Target, large ribosomal subunit protein uL22 (Terrabacteria group): MEVKAIIKGVRISPIKLRLTADMIRGKSVSEAKNIVNNYNSKPARIIKKALDSVVANAVNNNKLDENKLYVKEVRIDMGQVLKRRVPGSRGSIDKNDHRTSHVVIVVDEK

Starting minibinder: DELIKRIMAAVDEYADEIEDEVDEEVEEMGIEGYDEEVQKLILRMHVERLNERLKDRLPNVQFLADEDGNMRPKILGQ

Here is the predicted structure of the unmutated complex.
């Protein structure tokens, strides 16, 4: 049985998210947790949040055994960058404020 | 893993610049929405620029874009 979670509206670099996602793709939930806990980075914390959410849904809502779960899919979808500021505009904003990424994570029973 | 940490650090150094360059190029193409085909195009543009920028720093690593829209580092010569 597959269980899916999506974290929408993440304002983090899709390149950095995809690198972290690749590290846990195909791993058991136990190993994936160890991996994301080993890296103290913002992308790793976001991927950890997604993993914790999907595992909680699988265990609590679908009554699956966490020990049988593995990460079947982790995909980063991008939203379009909103139009750039008008020339001559004042006020700096973080460049990542214009990007929206979505983290999609799927776990399945082995 | 020291190699994975080196890869992450190298990517962190260039990710924002590469993304800005690609965003500008995509905007010049006049693309109005990011459907699946555009997502894959942007991924390939990111991967190409990563490989170019990091070839001297990570000569044994090549980033690949797969058919499912994922990015994977591949360790060469292993």
């Amino acid at each position: 049985m597959e269980v899916k979670a999506i974290i929408k509206g993440v304002r983090i670099s899709p390149i950095k998210l995809r690198l972290t996602a690749d590290m846990i793709r195909g791993k058991s939930v136990s190993e994936a947790k160890n991996i994301v806990n080993n890296y103290n980075s913002k992308p790793a914390r976001i991927i950890k949040k997604a993993l914790d959410s999907v595992v909680a849904n699988a265990v609590n809502n679908n009554k699956l055994d966490e020990n049988k779960l593995y990460v079947k899919e982790v995909r980063i979808d991008m939203g379009q960058v909103l139009k750039r500021r008008v020339p001559g505009s004042r006020g700096s904003i973080d460049k990542n404020d214009h990007r929206t990424s979505h983290v999609v994570i799927v776990v399945d029973e082995k | 893993d020291e190699l994975i940490k080196r890869i992450m650090a190298a990517v962190d150094e260039y990710a924002d610049e590469i993304e800005d360059e690609v965003d500008e190029e995509v905007e010049e193409m006049g693309i109005e929405g990011y459907d699946e085909e555009v997502q894959k195009l942007i991924l390939r543009m990111h991967v190409e620029r990563l490989n170019e920028r990091l070839k001297d720093r990570l000569p044994n690593v090549q980033f690949l874009a797969d058919e499912d829209g994922n990015m994977r580092p591949k360790i060469l010569g292993q």

All structures and binding effects below were computed rather than measured, and experiments might show otherwise.

Step 1 substituted K5R and D23E in the first helix of the starting binder, the initial template. Predicted effect on affinity: essentially none. R5 only grazed target Y39, against which K5 had rested. E23 kept the salt bridge to target R99 but lost contact with target V81. Both substitutions conserved charge, which may explain the tolerance.

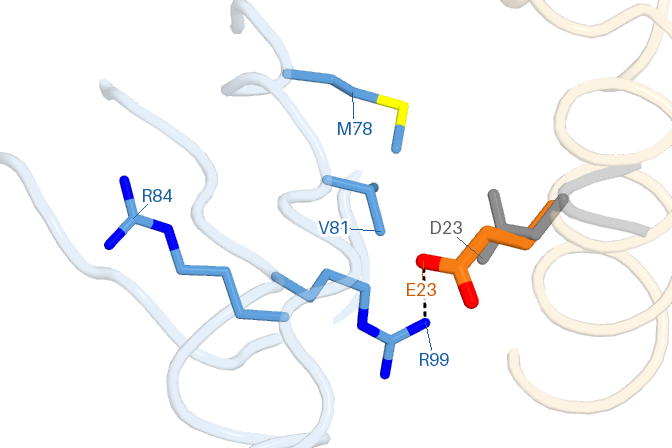
D23E near target V81 and R99, with the old side chain gray, the new one orange and target residues blue. Dashes in these pictures mark polar contacts in a single prediction; the text follows the consensus of the predictions, so the two can differ.

In step 2, the D12N, E19Q, E27Y variant was expected to bind on par with the template. Q19 still hydrogen-bonded to target S13, but lost the salt bridge to target R99 and the bond to the target I15 backbone. N12 drew away from target K16, and Y27 traded a salt bridge with target R84 for contact with target K83. Binder D16 formed salt bridges to target K16 and R99, possibly compensating.

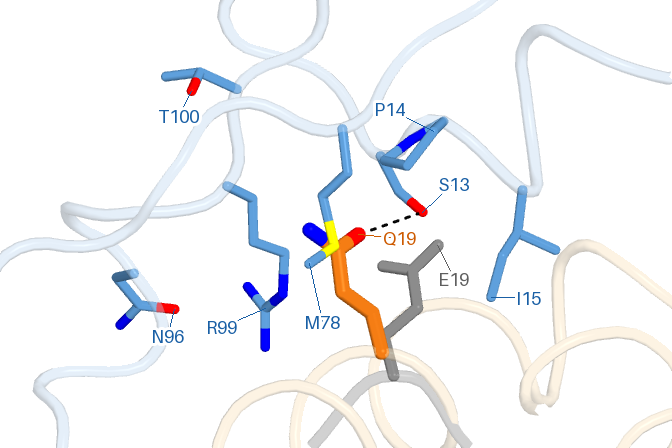
E19Q with target S13, P14, I15 and R99.

Once V11E, F63Q and P73A were introduced in step 3, predicted binding became far weaker, and the complex could not be modelled reliably. V11 and P73 had lain against target L19, with F63 at its fringe. Adding charge and polarity around a leucine plausibly spoiled a hydrophobic patch, although no single substitution could be blamed.

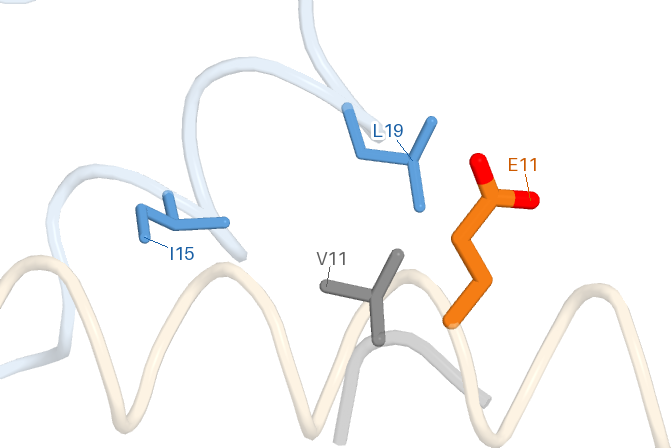
V11E beside target I15 and L19, with the variant laid onto the earlier pose.

In step 4, E19L with F63G greatly weakened predicted binding, again leaving the binder's placement uncertain. Leucine could make none of the polar bonds from E19 to target S13, I15 and R99. Glycine, replacing an aromatic residue in the first strand, may also have destabilized the binder's fold.

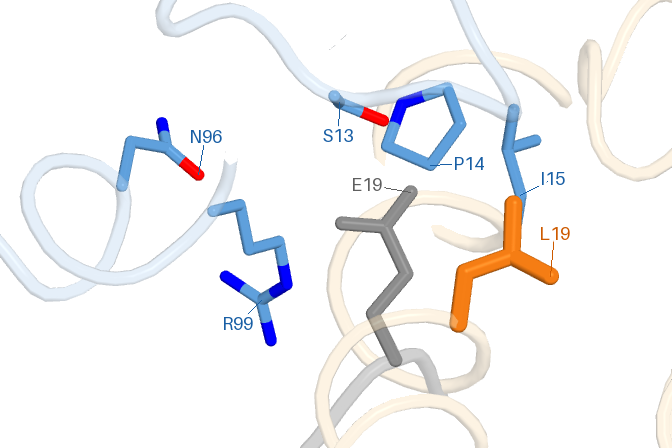
E19L near target S13, I15 and R99, with the variant laid onto the earlier pose.

Step 5 combined M8F, D23N and P73F. Expected effect on affinity: negligible. F8 covered target L19, M23 and Y39 as methionine had, suggesting room for either hydrophobic residue. N23 gave up the salt bridge to target R99, while F73 stayed against target L19 and gained a backbone hydrogen bond to target D22.

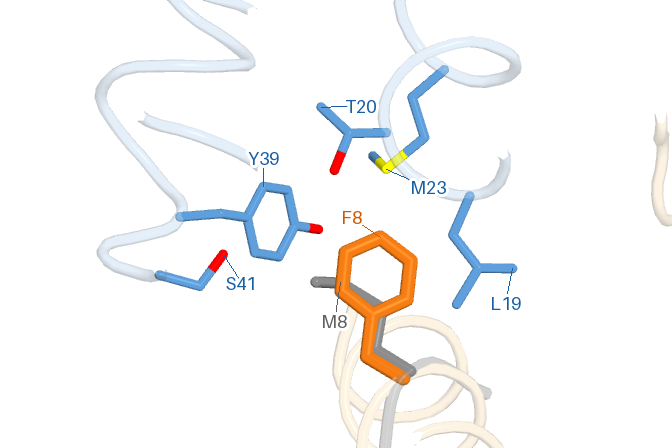
M8F among target L19, M23 and Y39.

The P73V, G77P variant of step 6 was predicted to bind more strongly and became the template. V73, in the second strand, exchanged proline's contacts with target L19 and D22 for a backbone hydrogen bond to D22. Unlike proline, valine has an amide hydrogen and favors strands. However, F73 had bonded similarly without a net gain, so the bond alone did not explain the result. Position 77 stayed off the target, though proline may have stiffened its loop.

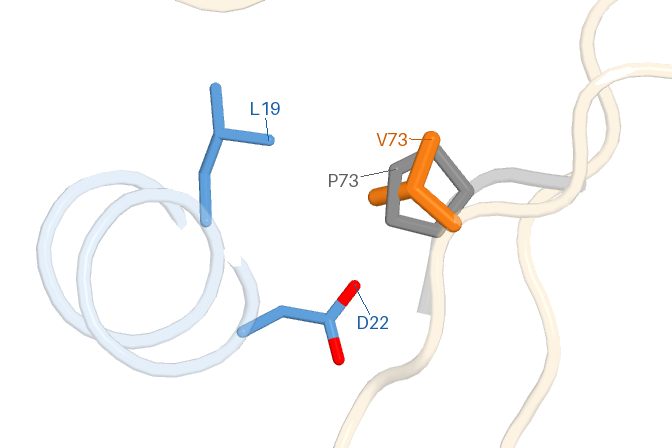
P73V beside target L19 and D22.

With Q39M and G69Y in step 7, the design became a weaker binder in the model. Q39, in the second helix, had contacted target D77 and M78 and hydrogen-bonded to the M78 backbone, a bond that methionine did not replace. Y69 reached target R75 and D77 and hydrogen-bonded to target R18, but this apparently did not offset the loss of that bond or of glycine's flexibility.

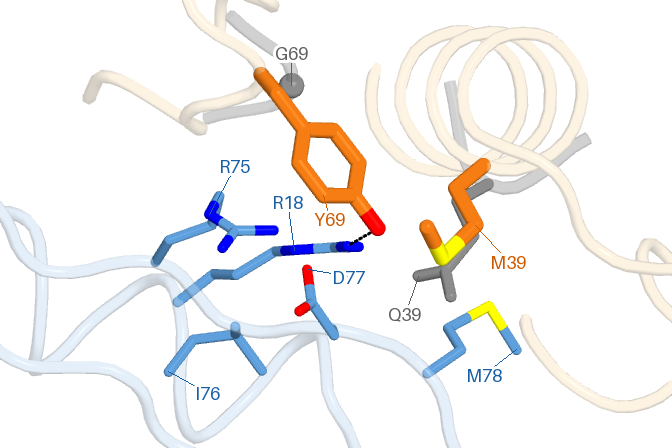
Q39M and G69Y with target R18, R75, D77 and M78.

In step 8, I7Q, E19D and L43M together weakened predicted binding. Q7 and M43 remained against target L19 and R18, respectively. The shorter D19 kept its bonds to target S13 and R99 but no longer reached target P14 or I15. Reach may therefore have mattered at position 19, though the polar Q7 could also have contributed.

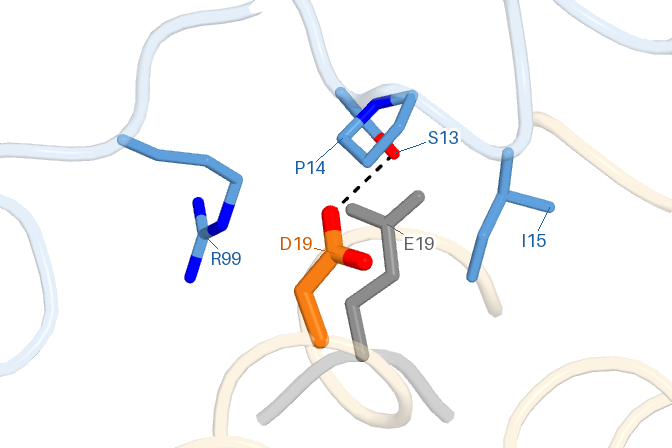
E19D with target S13, P14, I15 and R99.

Step 9 introduced I18P, E19A and D20E. Predicted effect on affinity: strongly detrimental. P18 lost the contact with target I15, A19 lost all the polar bonds of E19, and E20 no longer paired with target R99. Proline probably also distorted the first helix along this stretch of the interface.

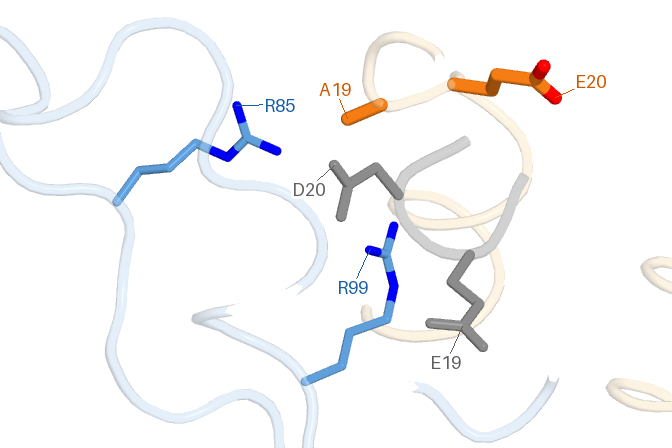
E19A and D20E with target R85 and R99, the old binder laid onto the new pose.

In step 10, the E2A, K5R, E27A variant was expected to bind more strongly and replaced the template. R5 kept lysine's contact with target Y39 and added a hydrogen bond to the target N38 backbone. The backbones of binder I31 and G33 also bonded to target Q80. Positions 2 and 27 had no stable target contact before or after, but alanine may have steadied the helix. Because K5R had brought no gain in step 1, it could not be credited alone.

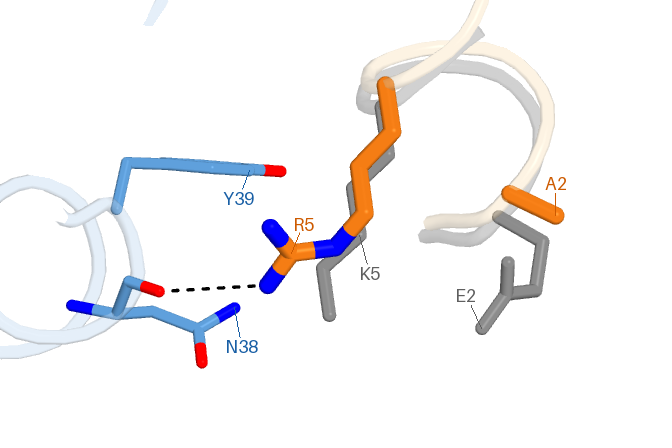
K5R and E2A, shown with target N38 and Y39.

After D23A, Y34D and M71I were introduced in step 11, modelled binding became much weaker. A23 lost target V81 and R99, and I71 kept target R18 but not L19. The loop residue Y34 had spanned target M78, G79 and Q80, whereas D34 merely brushed Q80, and the neighboring backbone bonds to Q80 disappeared. Since other variants tolerated losing contacts at 23 and 71, removal of the aromatic ring was a plausible main cause.

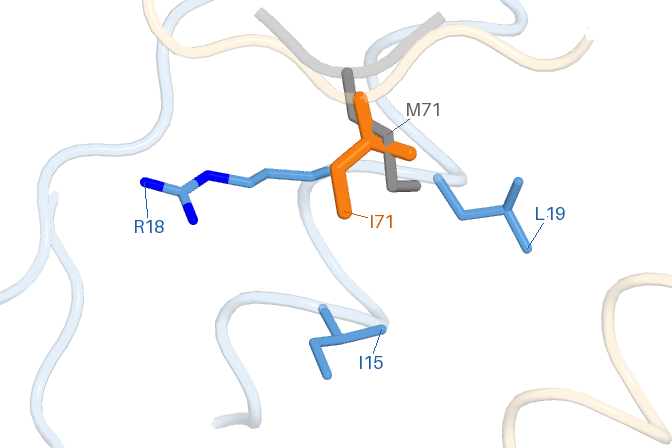
M71I near target I15, R18 and L19.

In step 12, D16E, M71L and K74R left predicted binding about unchanged. Where D16 had made only marginal contacts, E16 formed a salt bridge to target K16 and a hydrogen bond to target N96. L71 retained target R18 but lost L19, and position 74 remained off the interface. The gains and the loss may have been small, or may have cancelled.

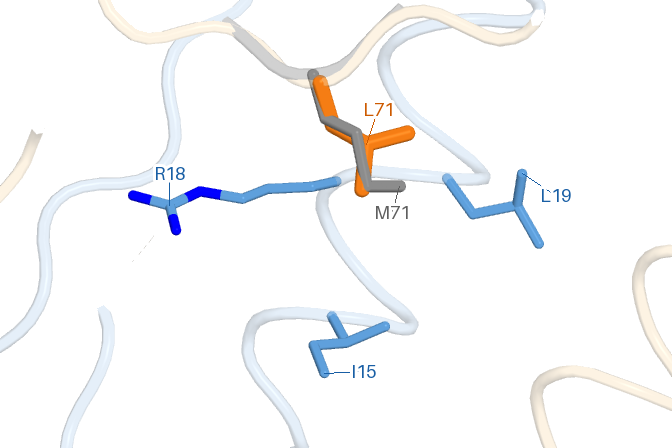
M71L near target I15, R18 and L19.

Step 13 paired H46S with D68E. Expected effect on affinity: strongly detrimental. S46 still touched target I15, and position 68 had no stable target contact in either form, so direct contacts explained little. Elsewhere, binder E19, D23 and I31 lost target P14, V81 and Q80, respectively, hinting that the smaller serine let the interface shift.

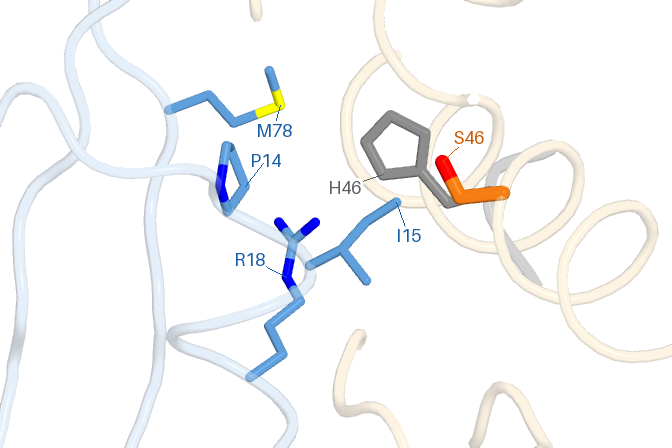
H46S with target P14, I15, R18 and M78.

The V11Q, D16V, R72I variant of step 14 was predicted to bind more weakly than the template. Q11 left target L19 and hydrogen-bonded to the target I15 backbone. V16 met target K95, and I72 removed a positive charge close to target R25. Relieving that likely repulsion did not rescue the variant. Together with step 3, this suggested that position 11 preferred a nonpolar residue.

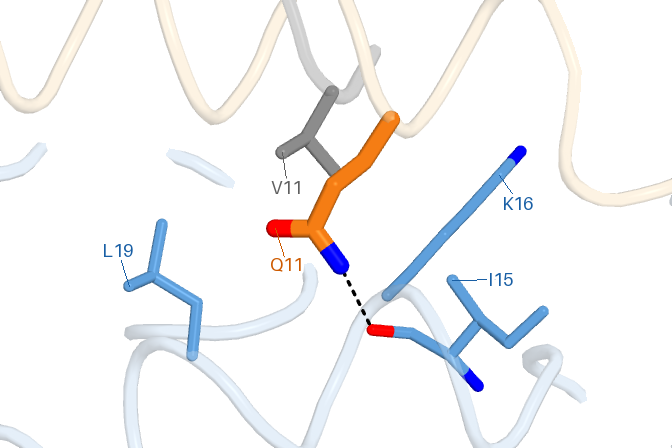
V11Q with target I15, K16 and L19.

Once D1S, D23E and M71L were introduced in step 15, the design became neither tighter nor weaker in predicted binding. Position 1 remained peripheral. E23 kept the salt bridge to target R99 and exchanged target V81 for a hydrogen bond to target H98. L71 again lost target L19, while its backbone bonded to target R25. These gains may have balanced the loss of the loop's backbone bonds to target Q80.

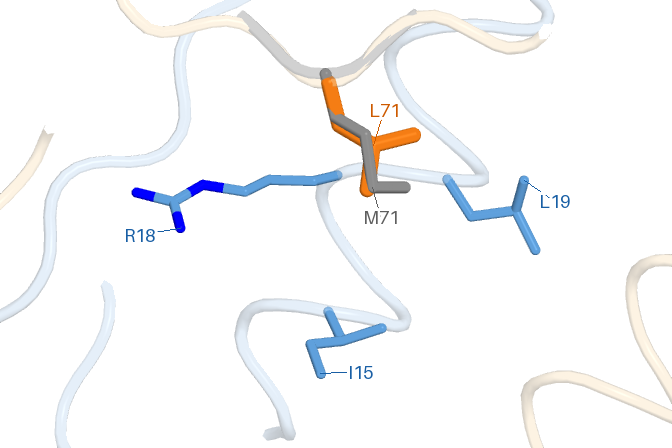
M71L beside target I15, R18 and L19.

In step 16, H46S with M71L weakened predicted binding. S46 stayed against target I15 and L71 against target R18, but binder E19 lost its salt bridge to target R99, and D23 and I31 lost the same contacts as in step 13. M71L had been tolerated in steps 12 and 15, making H46S the likelier cause, perhaps through poorer support of the surrounding interface.

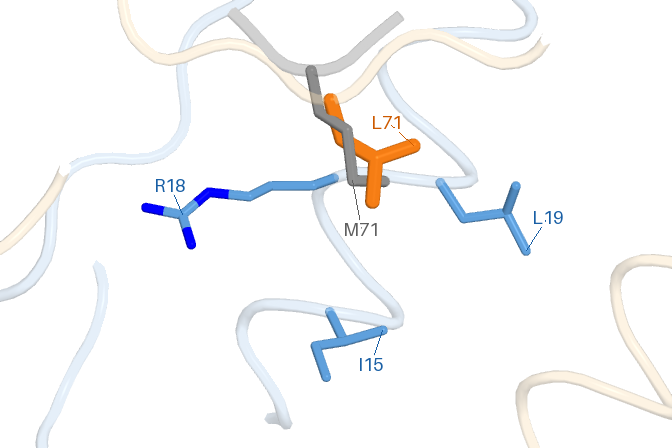
M71L with target I15, R18 and L19.

Step 17 combined D16A and Q39L. Predicted effect on affinity: strongly detrimental, with no dependable model of the complex. D16 had made only marginal contacts, whereas Q39 had hydrogen-bonded to the target M78 backbone. Like methionine in step 7, leucine could not supply that bond, which pointed to position 39 without isolating it.

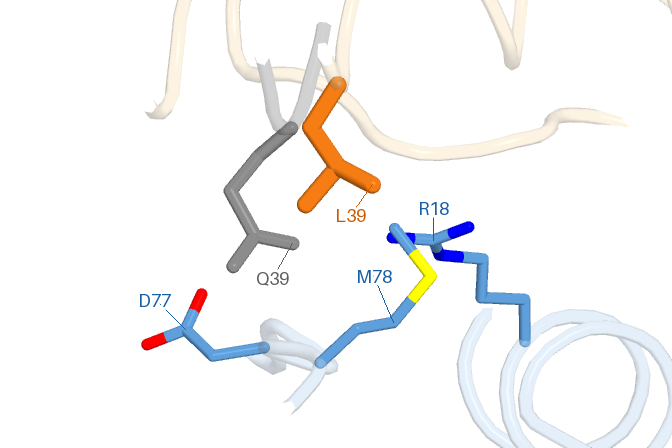
Q39L near target R18, D77 and M78, with the variant laid onto the earlier pose.

In step 18, the D12Y, I31S variant was expected to bind more weakly than the template. Y12 stayed against target K16 and added a hydrogen bond to target S41, but removed a negative charge beside that lysine. S31 and binder G33 lost their backbone bonds to target Q80, and binder I7 left target L19. Step 15 had tolerated losing the Q80 bonds, so the cause remained unclear.

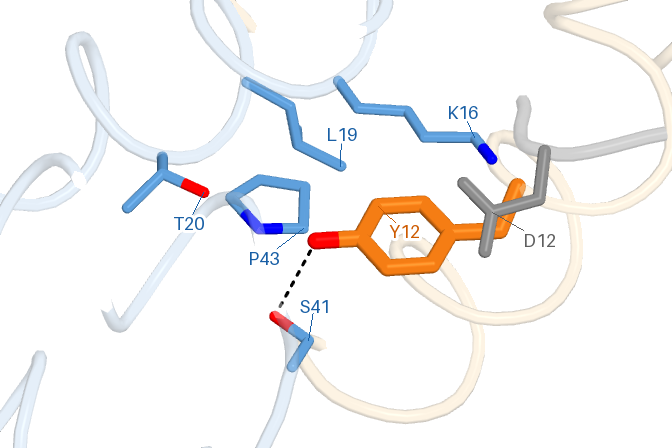
D12Y with target K16, L19 and S41.

The best design was the template from step 10, carrying E2A, K5R, E27A, P73V and G77P. It was predicted to bind far more strongly than the starting binder, with a confidently modelled interface.

Final design: DALIRRIMAAVDEYADEIEDEVDEEVAEMGIEGYDEEVQKLILRMHVERLNERLKDRLPNVQFLADEDGNMRVKILPQ

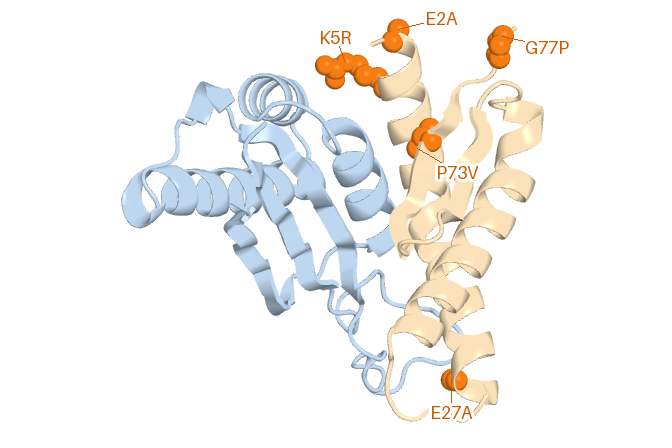
The final complex, with the target pale blue, the binder pale orange and side chains that differ from the start as orange spheres.

Overall, the predictions favored a hydrophobic face over target I15, L19 and Y39, supplied by binder I4, I7, M8, V11, A15 and I18, with phenylalanine also accepted at 8. Position 19 suited a long polar side chain, glutamate or glutamine, hydrogen-bonded to target S13. Acidic residues at 19, 20 and 23 complemented target R99, although not every salt bridge was needed. Around target M78 to Q80, the predictions favored the hydrogen-bonding Q39 and the aromatic Y34, and beside target I15 they preferred H46 to serine. The gains came with R5 near target N38 and the V73 backbone bonded to target D22, each accompanied by substitutions away from the interface.

As most substitutions were tested in groups, the features to avoid remained inferences: polar or charged residues at 11, short or nonpolar residues at 19, nonpolar residues at 39, loss of the rings at 34, 46 or 63, and proline within the first helix. Additional contacts alone did not ensure better predicted binding.